An antibody Fv against a DUF1330 protein from Gordonia

The surface this antibody covers is made of a short stretch of helix, the edge of a neighbouring β-sheet and the loop that follows it, on a DUF1330 domain-containing protein from Gordonia sp. All structures and binding outcomes described here come from computation, with no experimental measurement.

Target sequence: MELCCLIWATQGNAEGATEYEDEVLALLPDYGGEVVARAIGPGLDDMPHETQFLRLPDQQSLDAYLGDPRRLELNDQREELIERTIVYPVRVTGHR

Starting Fv: VH: EVQLVESGGGLVQPGGSLRLSCAASGFIFDDSAAHWVRQAPGKGLEWVAATDLEDGSTTYADSVKGRFTISADTSKNTAYLQMNSLRAEDTAVYYCARTWFADFPFFPYWGQGTLVTVSS VL: DIQMTQSPSSLSASVGDRVTITCRASQSIDFRLAWYQQKPGKAPKLLIYSAILENSGVPSRFSGSRSGTDFTLTISSLQPEDFATYYCQQGYSGITFGQGTKVEIK

Structure prediction before any mutation:
Amino acid sequence: MELCCLIWATQGNAEGATEYEDEVLALLPDYGGEVVARAIGPGLDDMPHETQFLRLPDQQSLDAYLGDPRRLELNDQREELIERTIVYPVRVTGHR
Amino acid sequence: EVQLVESGGGLVQPGGSLRLSCAASGFIFDDSAAHWVRQAPGKGLEWVAATDLEDGSTTYADSVKGRFTISADTSKNTAYLQMNSLRAEDTAVYYCARTWFADFPFFPYWGQGTLVTVSS
Amino acid sequence: DIQMTQSPSSLSASVGDRVTITCRASQSIDFRLAWYQQKPGKAPKLLIYSAILENSGVPSRFSGSRSGTDFTLTISSLQPEDFATYYCQQGYSGITFGQGTKVEIK
Repeated sequence: MELCCLIWATQGNAEGATEYEDEVLALLPDYGGEVVARAIGPGLDDMPHETQFLRLPDQQSLDAYLGDPRRLELNDQREELIERTIVYPVRVTGHR
Repeated sequence: EVQLVESGGGLVQPGGSLRLSCAASGFIFDDSAAHWVRQAPGKGLEWVAATDLEDGSTTYADSVKGRFTISADTSKNTAYLQMNSLRAEDTAVYYCARTWFADFPFFPYWGQGTLVTVSS
Repeated sequence: DIQMTQSPSSLSASVGDRVTITCRASQSIDFRLAWYQQKPGKAPKLLIYSAILENSGVPSRFSGSRSGTDFTLTISSLQPEDFATYYCQQGYSGITFGQGTKVEIK
């Protein structure tokens, strides 16, 4: 399954949000997941700071990733650094 | 934008039959599932039936098994619910709903619902 | 058969209040839980899926959390448009909805 993740940092916390995302995304390989693409921008106006395309084998892998204790240990940091996350299923295609 | 439009509801006597349709438009993944969910007046939501649009498998709630048949015509982007041997307890608004993927059982897309009244 | 028990059945709250609705599964369902909002005469609207993931177009004041078989929908600051009935739904084995929680203006 492929997911698009849109992430908004809290005011003044763009670097911290990126560092938090570095940590949680590094866990994906343990569940057979990967970062297909990751775009980091300035987060102007109502635009997200990050747009990520993730791939996981199935829903069981997603459940395990969401429940990883290492993610749960970062919840306080997440609440400080992340204003909003939107996730939705997509089909990632190649381009030339 | 995804839109689901139900039709075919109405008044029917006990023991009667109705066929509901759900026409889909907009982008939906080809491995989605179509579901029917009903809501009796003043009551909560009750799942009724599902069909996997990729492999054509079907599942039914025990309360409708043997009486209702779900099907789909993918060339028309339309799902159907054939309801036979209707009972008073089948009176409800019938919603069609779609998943993103058949094995990802959450409903981002719903129709407006169609009312089925089973009354003598 | 997985039963989903919502609490409370109804609540009254004022605009600006923090509102919490709980759903308990009769067995483990992992993260396979959704929250829906339904207004009278309208279809349900998906708010949260996989227990904690926010659907597109949903205001950020809505959040979901999980503790074992207990799931929570939180509205951080209730708005006038949030007065509705809320349903949880499991998707671990078959499909089961909770009985609903009606949120009313105080």

Residues are numbered sequentially along each chain, without an antibody numbering scheme. Antibody residues carry VH or VL, and unprefixed residues belong to the target.

In the starting model, VL CDR-L1 lies against the helix from Gln59 to Gly67, while CDR-L2 and the adjoining framework follow the strand from Arg84 to Val87. VH covers Pro89, Val90 and Arg91, and its CDR-H3 also reaches Met1 and the helix. Each step alters the running best, initially this design, and is compared with it.

The first step is VL R32Q, in CDR-L1, where the arginine lies against Gln59 and forms a salt bridge with Asp63. The change is predicted to destabilize the complex severely, and the variant has no reliable placement on the target. Glutamine is shorter and neutral, so it cannot supply the salt bridge. VL Asp30 also sits close to Asp63, and the arginine probably offsets the repulsion between those acids.

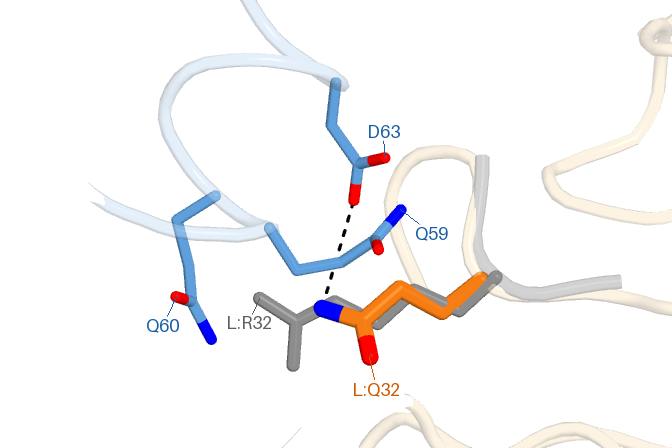
VL R32Q beside Gln59, Gln60 and Asp63, with the old side chain in gray, the new one in orange and target residues in blue. Only one of the repeated predictions is pictured each time, with dashes for its possible hydrogen bonds; the description keeps to bonds found in a majority of the models.

Step two combines VH F29Q with VL F31L/S50D. VH Phe29, in CDR-H1, rests on Pro89, Val90 and Arg91. VL Phe31, in CDR-L1, covers Asp63, Leu66 and Gly67, and VL Ser50, in CDR-L2, grazes Leu62 and Leu66. The variant scores far below the running best, with no dependable binding mode. Losing two aromatic rings and placing a charge beside leucines could each be costly, but their effects cannot be separated.

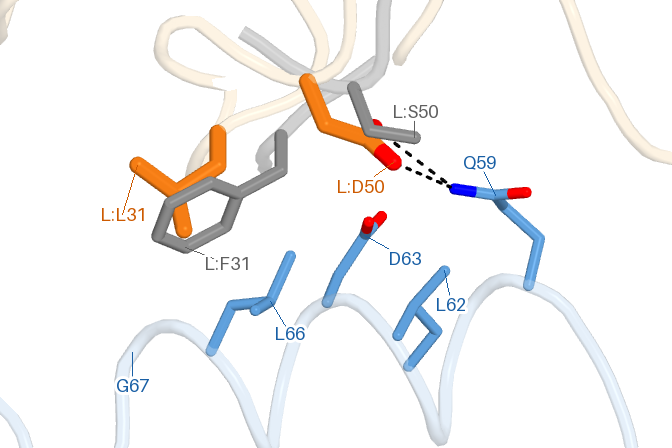
VL F31L/S50D with Gln59, Leu62, Asp63, Leu66 and Gly67.

Next comes VH F106Y with VL L53N/S56G. VH Phe106, in CDR-H3, only brushes Gln59. In CDR-L2, VL Leu53 sits against Leu66 and Val87, and VL Ser56 lightly touches Ile86. The modelled interface deteriorates sharply, leaving the new contacts uncertain. One plausible cause is the polar asparagine in a hydrophobic spot between helix and strand, though the other changes may contribute.

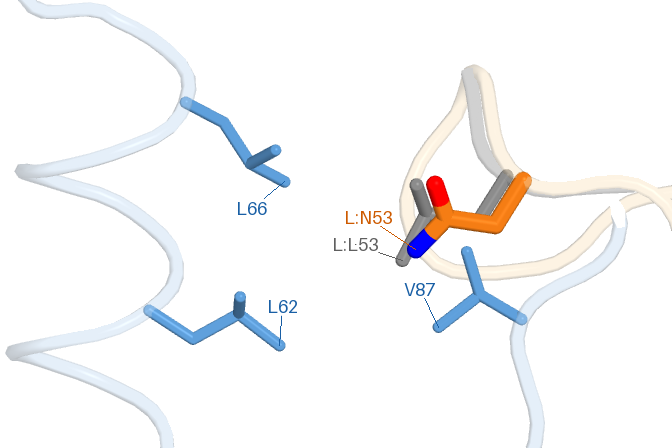
VL L53N with Leu62, Leu66 and Val87.

Step four, VL F31I/S50G/I52G, replaces the ring over Asp63, Leu66 and Gly67, the serine near Leu62 and Leu66, and a CDR-L2 isoleucine that leans on Leu66. This variant is predicted to bind much worse and finds no convincing orientation. All three changes reduce the bulk around Leu66, and the two glycines may also loosen the loop.

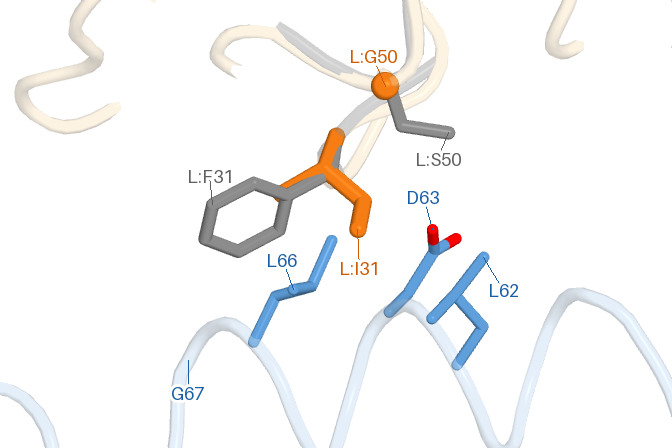
VL F31I/S50G, laid onto the earlier design's pose, with Leu62, Asp63, Leu66 and Gly67.

In step five, VH W100I replaces a CDR-H3 tryptophan resting on Pro89, and VL S50F enlarges the serine at the edge of Leu62 and Leu66. Together they are predicted to diminish binding greatly, and no trustworthy arrangement emerges. Aromatic faces stack well on proline, which isoleucine cannot imitate, while phenylalanine may be too large for the serine's space. Either could account for the result.

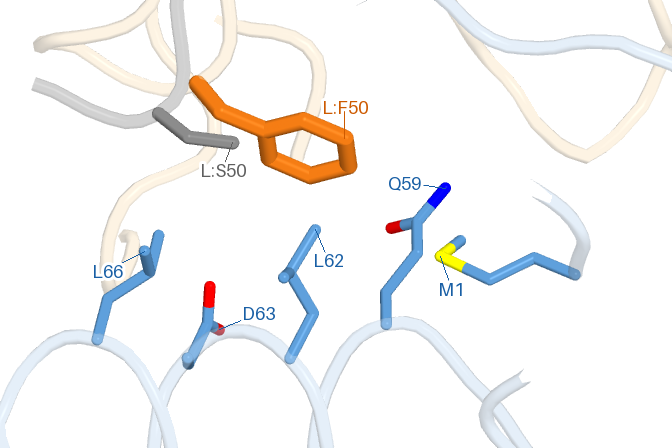
VL S50F with Met1, Gln59, Leu62, Asp63 and Leu66.

Step six is VH D30N, at the CDR-H1 aspartate that forms a salt bridge with Arg91. It scores below the running best, though by less than the preceding variants. The asparagine keeps no steady contact with the target. Since the two side chains have nearly the same shape, the negative charge is probably what matters.

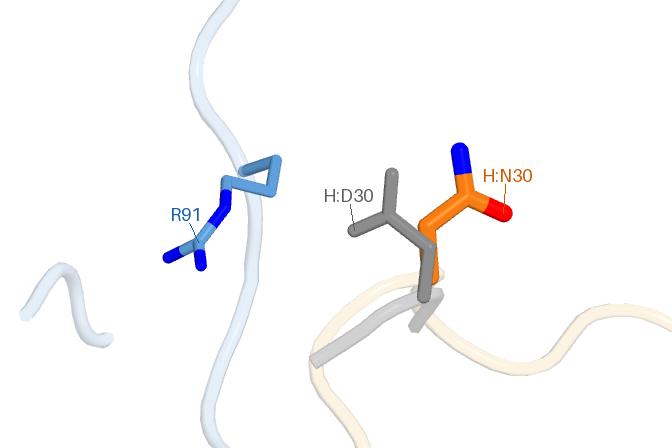
VH D30N with Arg91.

Step seven joins VH F104Q to VL F31W/I52Q. VH Phe104, in CDR-H3, contacts Met1, Gln59 and Leu62, while VL Phe31 and VL Ile52 share Leu66 on the helix. The combination is predicted to destabilize the complex badly, and the model cannot place the Fv with confidence. Two hydrophobic contacts become polar, and the larger tryptophan may fit poorly against the helix, so no single change can be blamed.

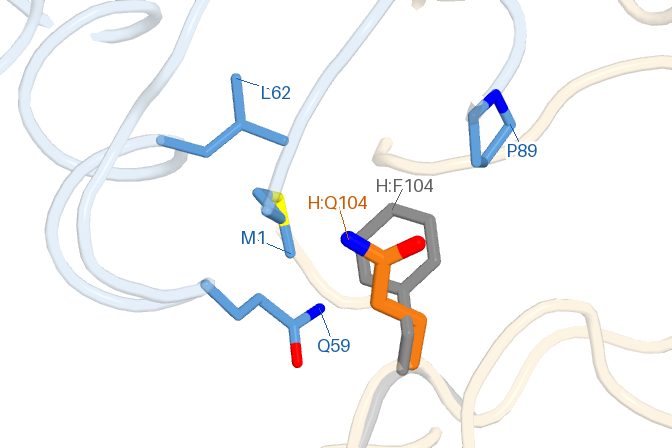
VH F104Q, laid onto the earlier design's pose, with Met1, Gln59, Leu62 and Pro89.

Step eight makes VL F31T alone, exchanging the ring over Asp63, Leu66 and Gly67 for a small polar side chain. The modelled interface deteriorates heavily, again without a settled binding mode. Glycine leaves a flat patch on a helix, which a phenyl ring can probably cover far better than threonine. The leucine, isoleucine and tryptophan variants are consistent with a need for this particular shape, although each carried other changes.

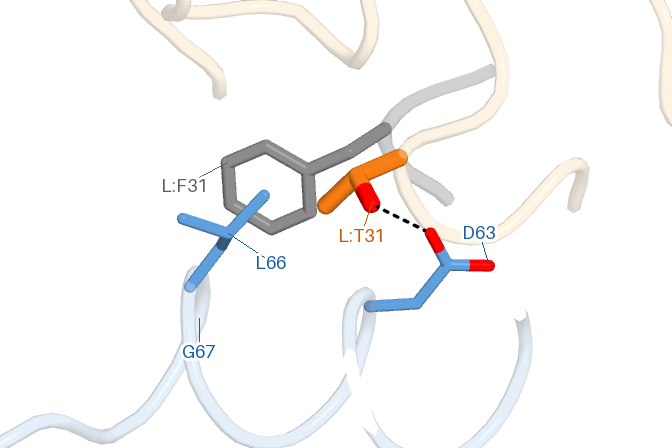
VL F31T with Asp63, Leu66 and Gly67.

Step nine is VL Y49W/N55L. The framework residue VL Tyr49 hydrogen-bonds to the backbone of Val87, and VL Asn55, in CDR-L2, has no lasting target contact. The pair is predicted to stabilize the complex and becomes the running best. VL Trp49 keeps the hydrogen bond and now lies against Val87, Tyr88 and Pro89, while VL Leu55 makes a backbone hydrogen bond to Arg84. Elsewhere, VH Phe101 reaches Arg91, VL Ser56 settles on Ile86 and VH Phe104 loses Leu62. The indole seems well suited to a strand edge, offering both a hydrogen-bond donor and a broad face, but the credit belongs to the pair.

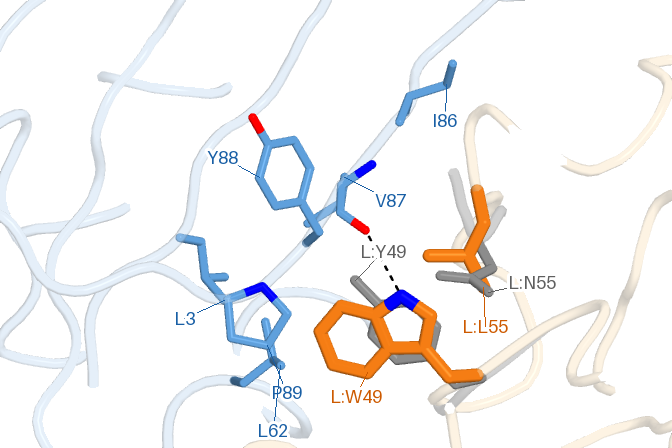
VL Y49W/N55L with Leu3, Leu62, Ile86, Val87, Tyr88 and Pro89.

On that background, step ten makes VL W49F/E54R. Besides the tryptophan along Val87 to Pro89, it replaces a CDR-L2 glutamate that forms a salt bridge with Arg84 and a backbone-to-backbone hydrogen bond with Val87. The variant is predicted to bind far worse, and its position on the target is unresolved. Phenylalanine has no side-chain donor, and the new arginine would face another positive charge, so both changes may hurt.

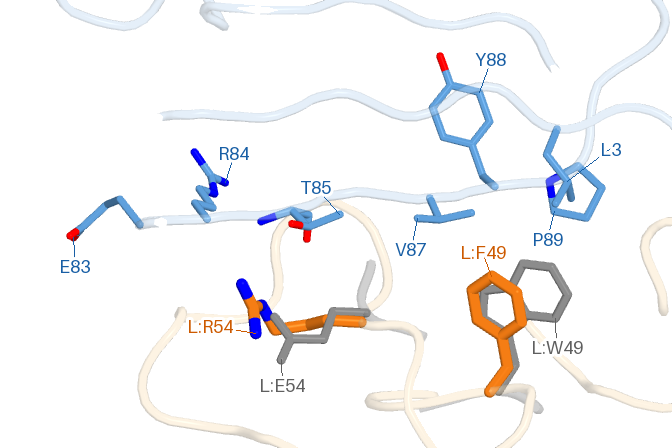
VL W49F/E54R with Leu3, Glu83, Arg84, Thr85, Val87, Tyr88 and Pro89.

Step eleven pairs VH F29Y, at the ring now lying on Val90 and Arg91, with VL W49Y, which returns the strand-covering tryptophan to tyrosine. It scores well below the running best, by a large margin. VH Tyr29 keeps its packing and adds hydrogen bonds to the backbone of Pro89 and Arg91. VL Tyr49 hydrogen-bonds to the backbone of Val87 and Tyr88, but packs only against Val87. VH Phe104 regains Leu62, while VH Phe101 loses Arg91 and VL Leu53 loses Leu66. The added hydrogen bonds apparently do not repay the lost packing, though neither change is tested alone.

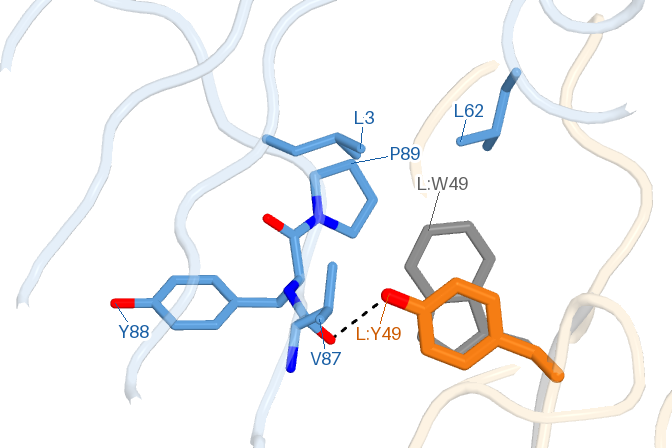
VL W49Y with Leu3, Leu62, Val87, Tyr88 and Pro89.

Step twelve is VH F104W with VL S50T. In the running best, VH Phe104 contacts Met1 and Pro89, and VL Ser50 skims Gln59, Leu62 and Leu66. The changes are predicted to diminish binding steeply. The tryptophan extends its contacts to Leu3 and Gln59, and the threonine also grazes Asp63, but VH Phe101 leaves Arg91 and VL Leu55 loses its hydrogen bond to Arg84. Extra bulk at either site may push the Fv out of register.

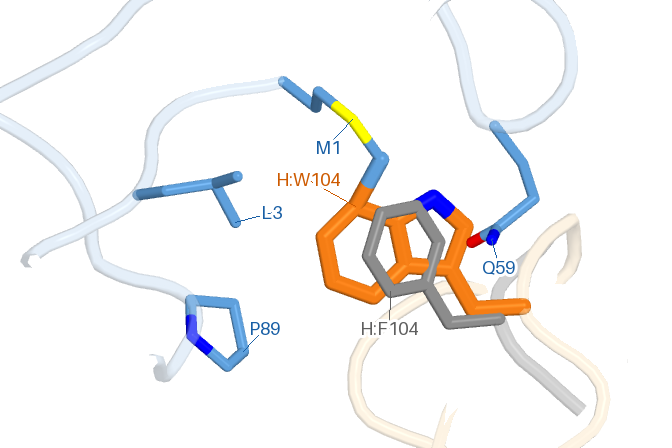
VH F104W with Met1, Leu3, Gln59 and Pro89.

Step thirteen, VH F104L, changes only that phenylalanine against Met1 and Pro89. The modelled interface improves, and this variant takes over as the running best. Leucine retains both contacts and adds Gln59. The salt bridge from VH Asp30 to Arg91, which had lapsed, returns, although VH Phe101 loses its contact with Arg91. A compact hydrophobic side chain appears to suit this site, which also fits the results of the glutamine and tryptophan combinations.

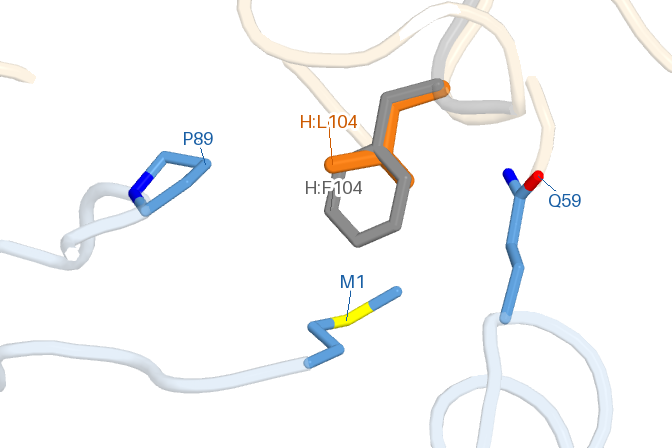
VH F104L with Met1, Gln59 and Pro89.

Step fourteen makes VH D103S in CDR-H3, where the aspartate just brushes Gln59. It scores about level with the running best and is not kept. Serine makes the same glancing contact, suggesting that the charge matters little here.

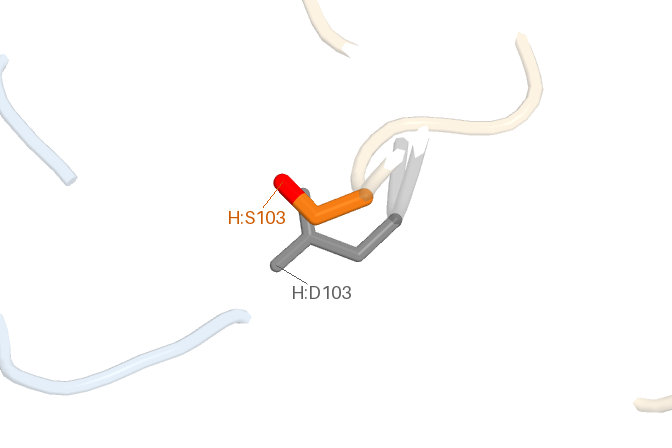
VH D103S, with no target residue close enough to be drawn.

Step fifteen combines VH D103S/F107L with VL G91S. VH Asp103 grazes Gln59, while neither VH Phe107 in CDR-H3 nor VL Gly91 in CDR-L3 steadily touches the target. The set is predicted to boost binding and is carried forward. The new residues add no contacts of their own, but VH Phe101 gains Val90. Since VH D103S was neutral alone, the gain probably depends on one or both of the other changes, perhaps through the seating of CDR-H3. The contacts do not fully explain it.

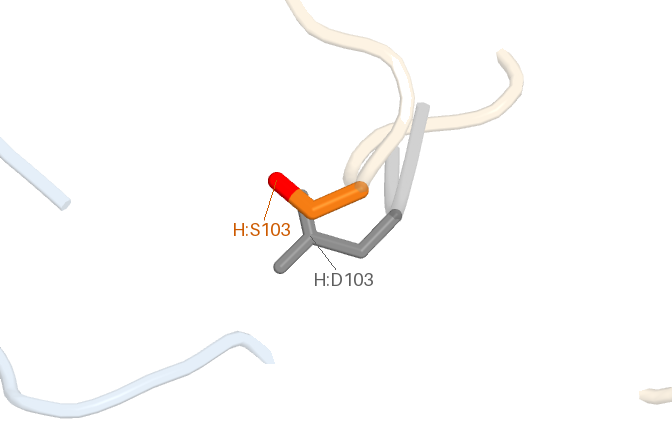
VH D103S, again with no target residue near enough to be drawn.

That design is the best of the run. It carries VH D103S/F104L/F107L and VL Y49W/N55L/G91S, has a confidently modelled interface and is predicted to bind far better than the start.

Final Fv: VH: EVQLVESGGGLVQPGGSLRLSCAASGFIFDDSAAHWVRQAPGKGLEWVAATDLEDGSTTYADSVKGRFTISADTSKNTAYLQMNSLRAEDTAVYYCARTWFASLPFLPYWGQGTLVTVSS VL: DIQMTQSPSSLSASVGDRVTITCRASQSIDFRLAWYQQKPGKAPKLLIWSAILELSGVPSRFSGSRSGTDFTLTISSLQPEDFATYYCQQSYSGITFGQGTKVEIK

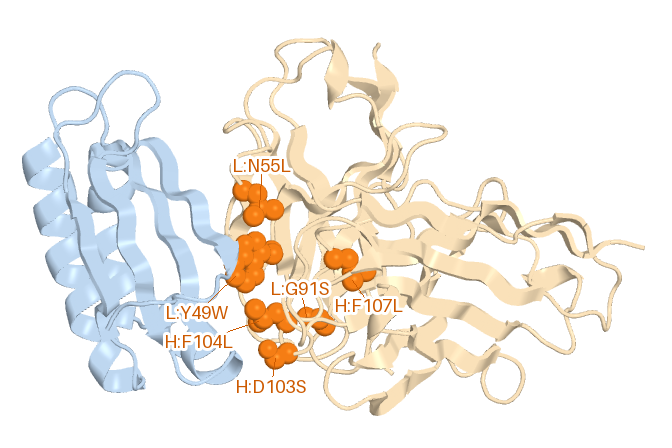
The whole final complex, with the target in pale blue, the binder in pale orange and side chains that differ from the start as orange spheres.

For this target, the predictions favor complementary charges at the borders of the site: VL Arg32 against Asp63, VL Glu54 against Arg84, and VH Asp30, joined by VH Asp31 in the final model, against Arg91. Between them they favor hydrophobic cover, with VL Phe31 flat on the helix, VL Leu53 bridging Leu66 and Val87, and the rings of VH Phe29, VH Trp100 and VH Phe101 over Pro89 to Arg91. Along the strand, the preferred arrangement has VL Trp49 both packing and hydrogen-bonding, supported by backbone hydrogen bonds from VL Glu54, VL Leu55 and VL Val58. Beside Met1, the moderately sized VH Leu104 does best.

The clearest things to avoid, each shown by a single change, are neutralizing VL Arg32 or VH Asp30 and giving VL Phe31 a small polar replacement. On the weaker evidence of combined changes, the predictions also disfavor replacing VL Ser50, reversing the charge of VL Glu54, putting polar side chains against Leu66, or trading packing for extra hydrogen bonds.